User: My target is a thiamine diphosphokinase from the Terrabacteria group, and my starting design is a 74-residue minibinder.

Target sequence: MKIIIVANSPKKSFKEMYHLNPSDYFIGLDGGAMELLERRIKPDIAIGDFDSTNFLQEIEKNAIETKIFPAKKNETDLELAFMYLKNIQGATNLNIEVYDALSGRLDHELVAIRLLAKYNEYKVKLIDKENTIELLKEKKVGVVNKNAKYFSIFPIGEATISIRNAAYELNNVTINENDTYTVSNAPLKNDIEPTIYVHSGMVYLFTIK

Starting design: MDLIEFLEDYEESGLTEEEAEELAEFLWSPDFNKEEDRVMAEIAKVLSDFEDDEESKEKMRELLRRMLELKRRR

The predicted pose of the binder on its target:
Amino acid sequence: MKIIIVANSPKKSFKEMYHLNPSDYFIGLDGGAMELLERRIKPDIAIGDFDSTNFLQEIEKNAIETKIFPAKKNETDLELAFMYLKNIQGATNLNIEVYDALSGRLDHELVAIRLLAKYNEYKVKLIDKENTIELLKEKKVGVVNKNAKYFSIFPIGEATISIRNAAYELNNVTINENDTYTVSNAPLKNDIEPTIYVHSGMVYLFTIK
Amino acid sequence: MDLIEFLEDYEESGLTEEEAEELAEFLWSPDFNKEEDRVMAEIAKVLSDFEDDEESKEKMRELLRRMLELKRRR
Repeated sequence: MKIIIVANSPKKSFKEMYHLNPSDYFIGLDGGAMELLERRIKPDIAIGDFDSTNFLQEIEKNAIETKIFPAKKNETDLELAFMYLKNIQGATNLNIEVYDALSGRLDHELVAIRLLAKYNEYKVKLIDKENTIELLKEKKVGVVNKNAKYFSIFPIGEATISIRNAAYELNNVTINENDTYTVSNAPLKNDIEPTIYVHSGMVYLFTIK
Repeated sequence: MDLIEFLEDYEESGLTEEEAEELAEFLWSPDFNKEEDRVMAEIAKVLSDFEDDEESKEKMRELLRRMLELKRRR
């Protein structure tokens, strides 16, 4: 079962991209709950302050659960969803896809990316039409779709990595946040997908479609 | 799930301790030929989407056995 979170950033991609799986668990963040309803998907939970009263009544009517929080709070709606997920019975090794978190305010996008590290017990992908962003932890091997246009790696602090089957390969190389040469790598056109080995530290993997 | 955790869960992986140690050493020194790289990419895909279900576990067992066979043919 995957957890599907639909956030409320201005550039909407969820309705076009998501292929329905009825066994998935659905979370709508603020107006993101309406994106679910427009696909005839009842949110299992809707979370937010819902400052726009235009939609709250419809959301409350159609979501299984609605949690309303004050607008003045420390956490973003996405973080509130991650905090809520710790309480789901039997939930271990959560596999989470987040749609519609990657547009509008850049500070909110940065927070969304940083939450991947803060909640690194989850397997989170931030997804839009062009991008997938995920965290690779120490002792993990990442893979890039052979049809990707580019992929980029950004360390958290310092990380030691290897990259195979890519235009630019690395073998047991330590990178830090001042290094800028690990961007815009690409798959080879030889039917073998790139792999990324994280020997120590953590990295963000950006995959560009 | 990370790869080392699966390898060390001998009941789940179906590997002996000796087999798991052999694979761990092989997989983390990635000086692979093309077929080994292809299998490793499949392992990474299964781990990326890994749900704690029997289908994912069976696929991992198959891929790990394949890697062990490839290593032993060297």

How does the design sit?

Advisor: It lies across a patch made mostly of strands. The binder's Trp28, in helix 2, rests against target residues Lys139 to Val141 and Tyr197 to His199. The following loop hydrogen-bonds through its backbone to the target's Arg164. Helix 3 covers the target's Val141, Val143 and Ile192, and forms salt bridges with Arg164, Glu193 and Lys125. All structures and binding changes here come from a model's predictions, not from measurements.

User: The binder's Lys34 and Arg38 both touch the target's Ile192. Tell me plainly whether K34L+R38P helps or harms binding.

Advisor: It harms predicted binding severely, and the model finds no reliable placement for the binder. Proline lacks a backbone amide hydrogen and may disrupt helix 3, though the two replacements cannot be judged separately. The starting design remains the baseline, the best so far.

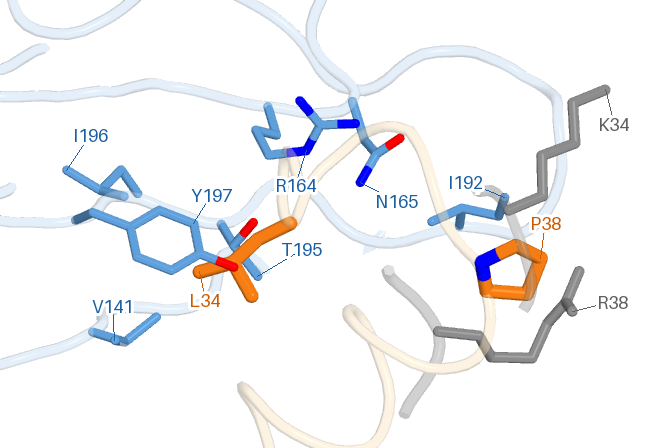
K34L+R38P laid onto the earlier pose near Ile192, with old side chains gray, new ones orange and target residues blue. The close-ups each come from a single predicted structure, whose polar contacts are dashed; the description keeps to bonds found in a majority of the models.

User: Besides Trp28's broad contact, the binder's Lys45 touches the target's Val143 and pairs with Glu193. Does W28F+K45R bind more tightly or more loosely than the baseline?

Advisor: More tightly, by prediction, so it becomes the baseline. Phe28 touches just Lys139 and Val141 on the target, while Arg45 keeps the Val143 contact and the salt bridge. The binder's Glu51 loses a backbone hydrogen bond to the target's Met1. Both replacements conserve the chemistry, and the contacts don't explain the gain or show which is responsible.

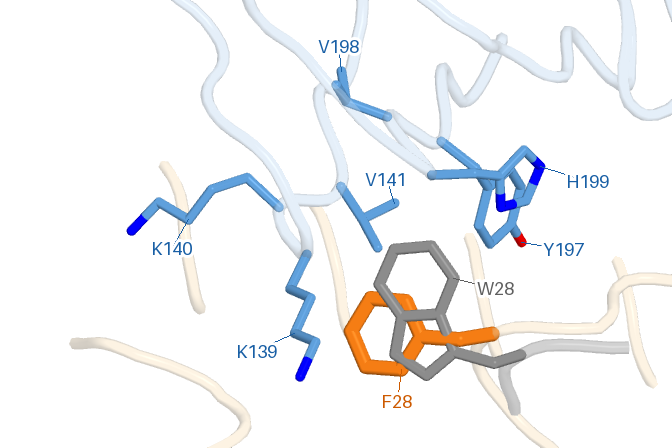
W28F beside target residues Lys139 to Val141 and Tyr197 to His199.

User: The binder's Ser48 makes a backbone hydrogen bond to the target's Lys123. S48D would impair recognition. True?

Advisor: Not true; predicted recognition stays about level, and the baseline stands. Asp48 keeps that bond and adds salt bridges to the target's Lys123 and Lys125. However, it sits near the target's negative Glu134, and the binder's Leu47 loses its bond to Lys123. Gains and costs may cancel.

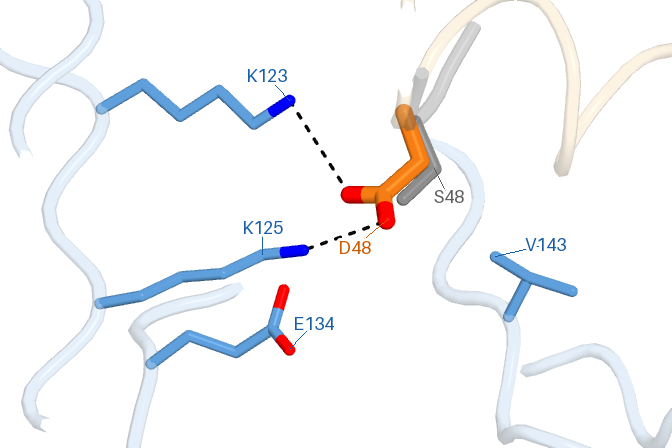
S48D among the target's Lys123, Lys125, Glu134 and Val143.

User: The binder's Phe28 touches Lys139 and Val141, and its Arg38 touches Ile192. If the baseline acquires F28D+R38V, which way does binding move?

Advisor: Sharply downward in the prediction, so neither is kept. Val38 still reaches Ile192, but Asp28 has no lasting target contact, and the binder's Pro30, Lys34 and Asp37 each lose a contact. A short, charged side chain probably cannot replace the ring, although valine's low helix preference could contribute.

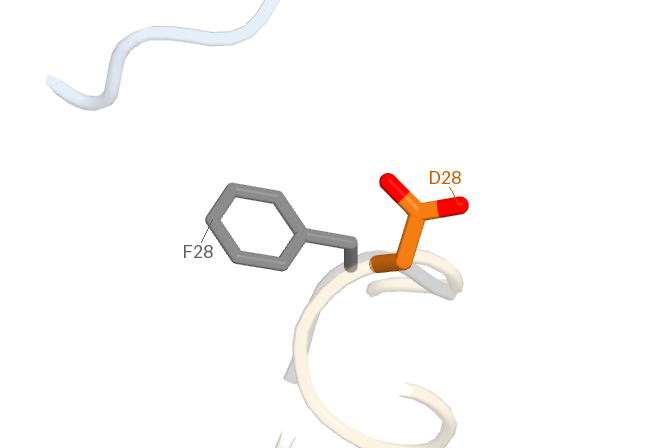
F28D, with the old binder laid onto the new pose and no target residue near enough to draw.

User: Take the same Phe28, along with Lys34, which lies against the target's Ile192. What is the effect of F28M+K34E?

Advisor: Negative, the model predicts, so the baseline holds. Met28 and Glu34 touch the same target residues as their predecessors, leaving no obvious explanation. Flexible methionine may fit less snugly than a ring, or the charge reversal may be costly.

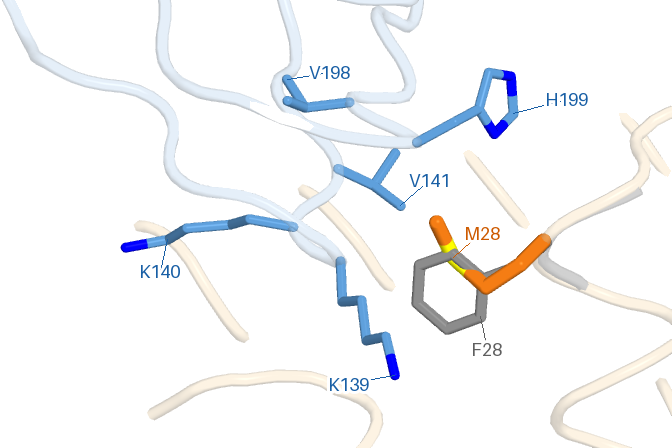
F28M near the target's Lys139, Val141 and His199.

User: The binder's Leu27 grazes the target's Tyr197, while Phe32 rests on it and bonds to Arg164 through the backbone. Would you keep L27S+F32L or drop it?

Advisor: Drop it; predicted binding suffers badly. Ser27 still only grazes Tyr197, and Leu32 makes just glancing contact with Arg164 and Tyr197, without the hydrogen bond. The binder's Pro30 stops resting on both, and Lys34 leaves Ile192. Shrinking two hydrophobic side chains together plausibly unsettles the loop.

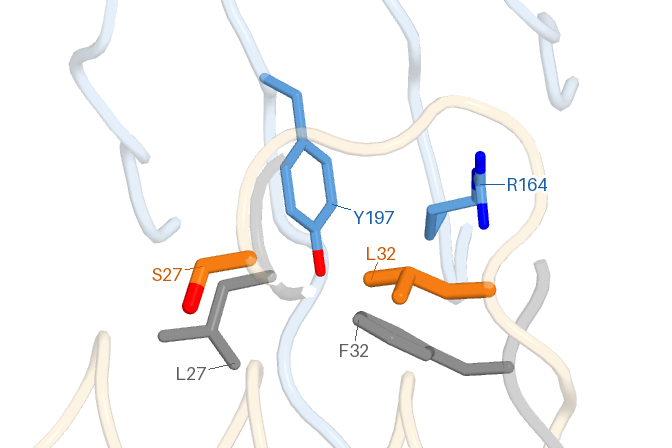
L27S+F32L beside the target's Arg164 and Tyr197.

User: The binder's Arg45 touches the target's Val143 and forms a salt bridge with Glu193. Does R45Y help or harm?

Advisor: It harms predicted binding and is not kept. Tyr45 touches both residues and hydrogen-bonds to Glu193, and the binder's Asp49 gains a salt bridge with the target's Lys125. Even so, a neutral hydrogen bond seems a poor substitute for the charge pair at position 45.

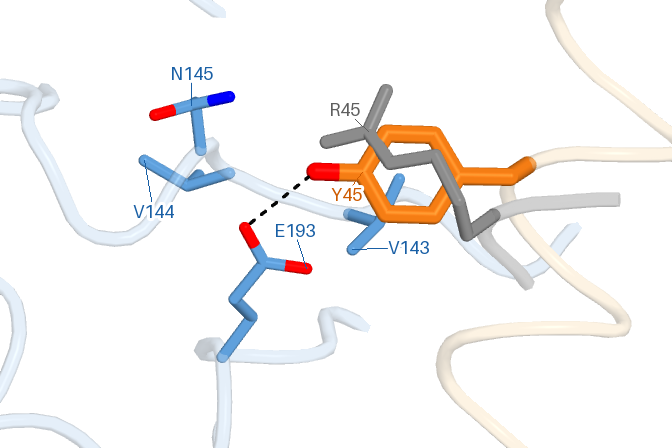
R45Y near the target's Val143 and Glu193.

User: The binder's Phe28 and Met40 both touch the target's Val141, and Met40 also meets Tyr197. Is F28P+M40R tighter or looser than the baseline?

Advisor: Far looser in the prediction, with no trustworthy bound arrangement, so it is discarded. Proline removes the ring and may distort helix 2, while arginine brings charge to a hydrophobic contact. Either could be enough.

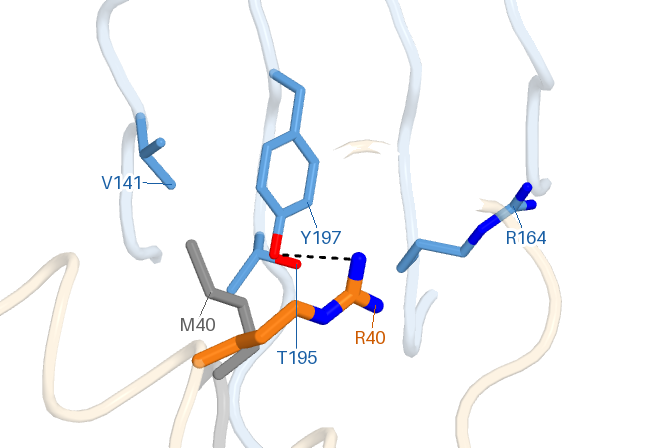
M40R near the target's Val141, Arg164, Thr195 and Tyr197.

User: Return to Arg45 and its contacts with the target's Val143 and Glu193. R45A would impair recognition. True?

Advisor: True, recognition is predicted to weaken, and Arg45 stays. Ala45 only brushes Val143 and has no salt bridge, and the binder's Ser48 loses its backbone bond to Lys123. Both a large and a small neutral residue fall short here, suggesting that the positive charge matters.

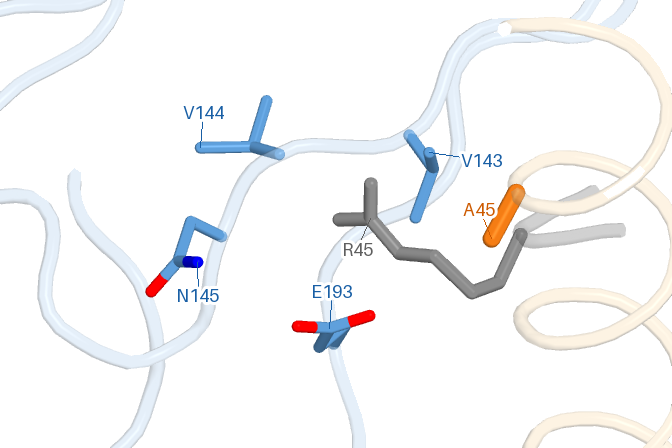
R45A beside the target's Val143 and Glu193.

User: The binder's Leu27 makes only slight contact with the target's Tyr197. Which way would L27I move binding?

Advisor: Upward, according to the model, making this the new baseline. Ile27 settles against Tyr197. Its neighbor Phe28 now touches Tyr197 too, and makes a backbone hydrogen bond to the target's His199. Branching closer to the backbone probably seats this end of helix 2 better.

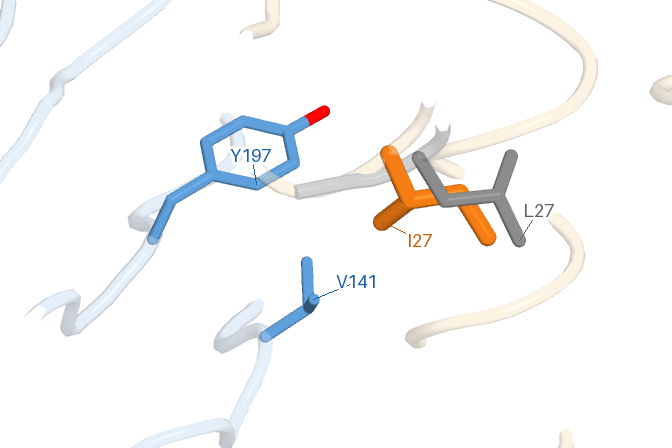
L27I near the target's Val141 and Tyr197.

User: The binder's Ala24, in helix 2, and Glu42, in helix 3, have no consistent target contact. What is the effect of A24I+E42Q?

Advisor: Positive, by prediction, and both join the baseline. Neither Ile24 nor Gln42 holds a contact with the target, so the interface doesn't explain it. Altered internal packing or the removal of a negative charge might help, but neither replacement is tested alone.

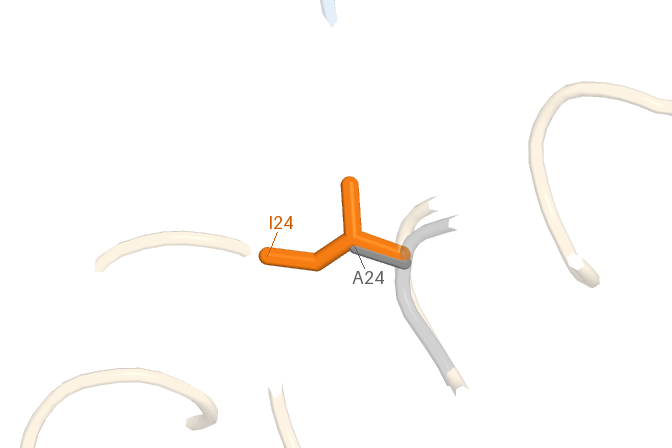
A24I, with no target residue close enough to draw.

User: The binder's Met60, in helix 4, also lacks steady contact with the target. Keep M60L or drop it?

Advisor: Either way; predicted binding hardly shifts, so the baseline retains Met60. Leu60 stays off the target too, and exchanging similar hydrophobic residues there probably changes little.

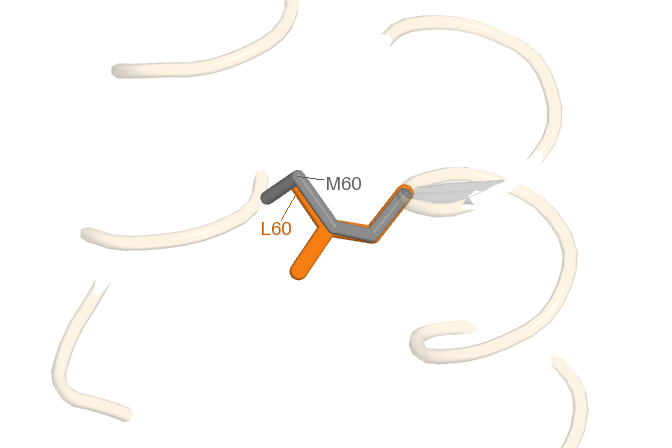
M60L, with no target residue within drawing range.

User: In helix 3, Ala41 touches the target's Glu193, and Ala44 touches Val141 and Val143. Plainly, does A41K+A44K help or harm?

Advisor: It greatly harms predicted binding and is dropped. The model cannot place the binder with confidence. Lysine near Glu193 might look attractive, but two long, charged side chains probably cannot fit where the helix lies so close to the target.

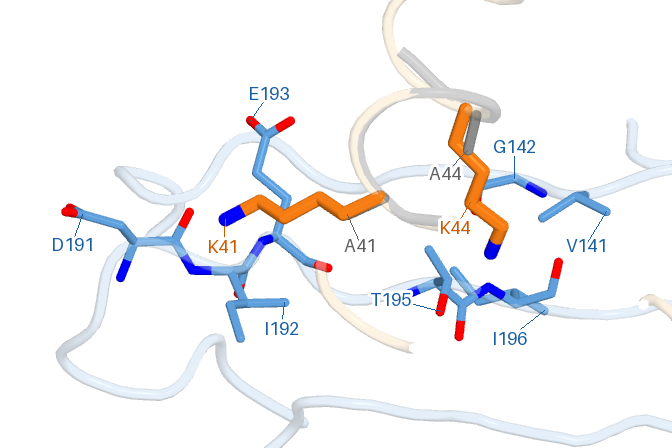
A41K+A44K laid onto the earlier pose near the target's Val141, Ile192 and Glu193.

User: Consider Ala44 alone, against those two target valines. Does A44Y bind more tightly or more loosely?

Advisor: Much more loosely, the model predicts, so Ala44 stays. Tyr44 reaches the target's Val141 and Thr195 to Tyr197, but the binder shifts. Despite new contacts with Lys139 and Arg164, its Ile4 and Phe28 leave Lys139, and Ile27 leaves Tyr197. The bulk seems to push the binder out of position, which would also fit the lysine result.

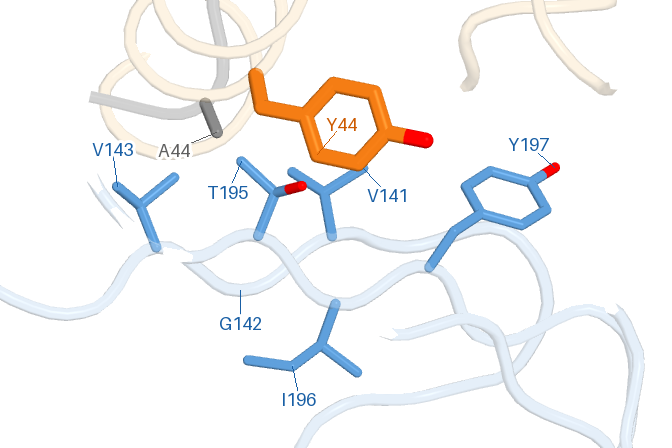
A44Y among the target's Val141, Val143, Thr195 and Tyr197.

User: The binder's Phe28 now touches target residues Lys139 to Val141 and Tyr197, with a backbone bond to His199. F28H would impair recognition. True?

Advisor: True, and the predicted loss is large, so Phe28 stays. His28 touches only Lys139, hydrogen-bonding to its backbone, and the binder's Ile4 loses contact with that lysine. A smaller, polar ring apparently cannot cover this patch as phenylalanine does.

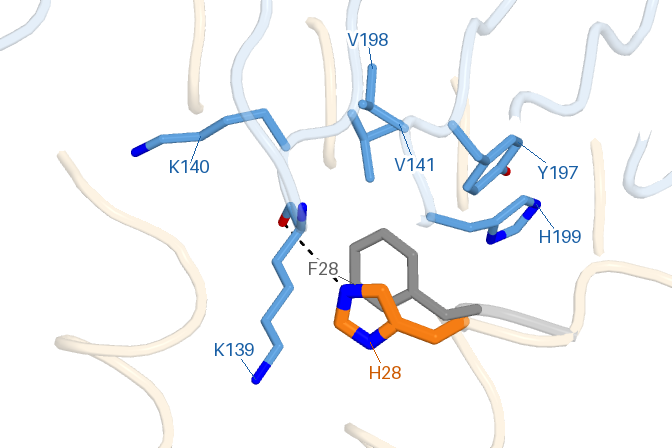
F28H beside target residues Lys139 to Val141 and Tyr197 to His199.

User: Which design is best overall, and what does this target want?

Advisor: The best carries A24I+L27I+W28F+E42Q+K45R. It is predicted to bind far better than the start, with a confidently modelled interface.

Final design: MDLIEFLEDYEESGLTEEEAEELIEFIFSPDFNKEEDRVMAQIARVLSDFEDDEESKEKMRELLRRMLELKRRR

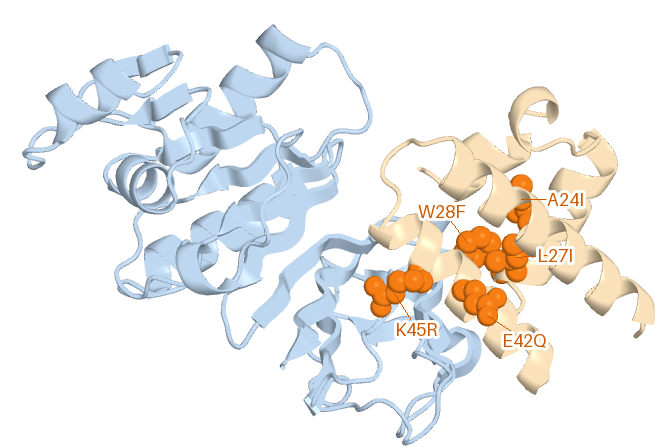
The whole final complex, with the target pale blue, the binder pale orange and side chains differing from the start as orange spheres.

The predictions favor hydrophobic cover for the target's Val141 and Tyr197: isoleucine at binder position 27 and a nonpolar aromatic ring at 28, supported by Phe32 and Met40. They favor a positive side chain at 45, facing Glu193, and a small one at 44, against the valines. Alanine at 41 also looks worth keeping, though it is never changed alone.

The best model also preserves the hold of the binder's Pro30, Phe32 and Asp37 on Arg164, and of Lys34 and Arg38 on Ile192. Ile24 and Gln42 are favored as a pair, while positions 48 and 60 tolerate the replacements tried.

The predictions argue against polar residues at 28, bulk at 44 and losing the charge at 45. Less certainly, since those replacements come in pairs, they disfavor proline in the contacting helices, charge at 40 and shrinking 27 and 32 together.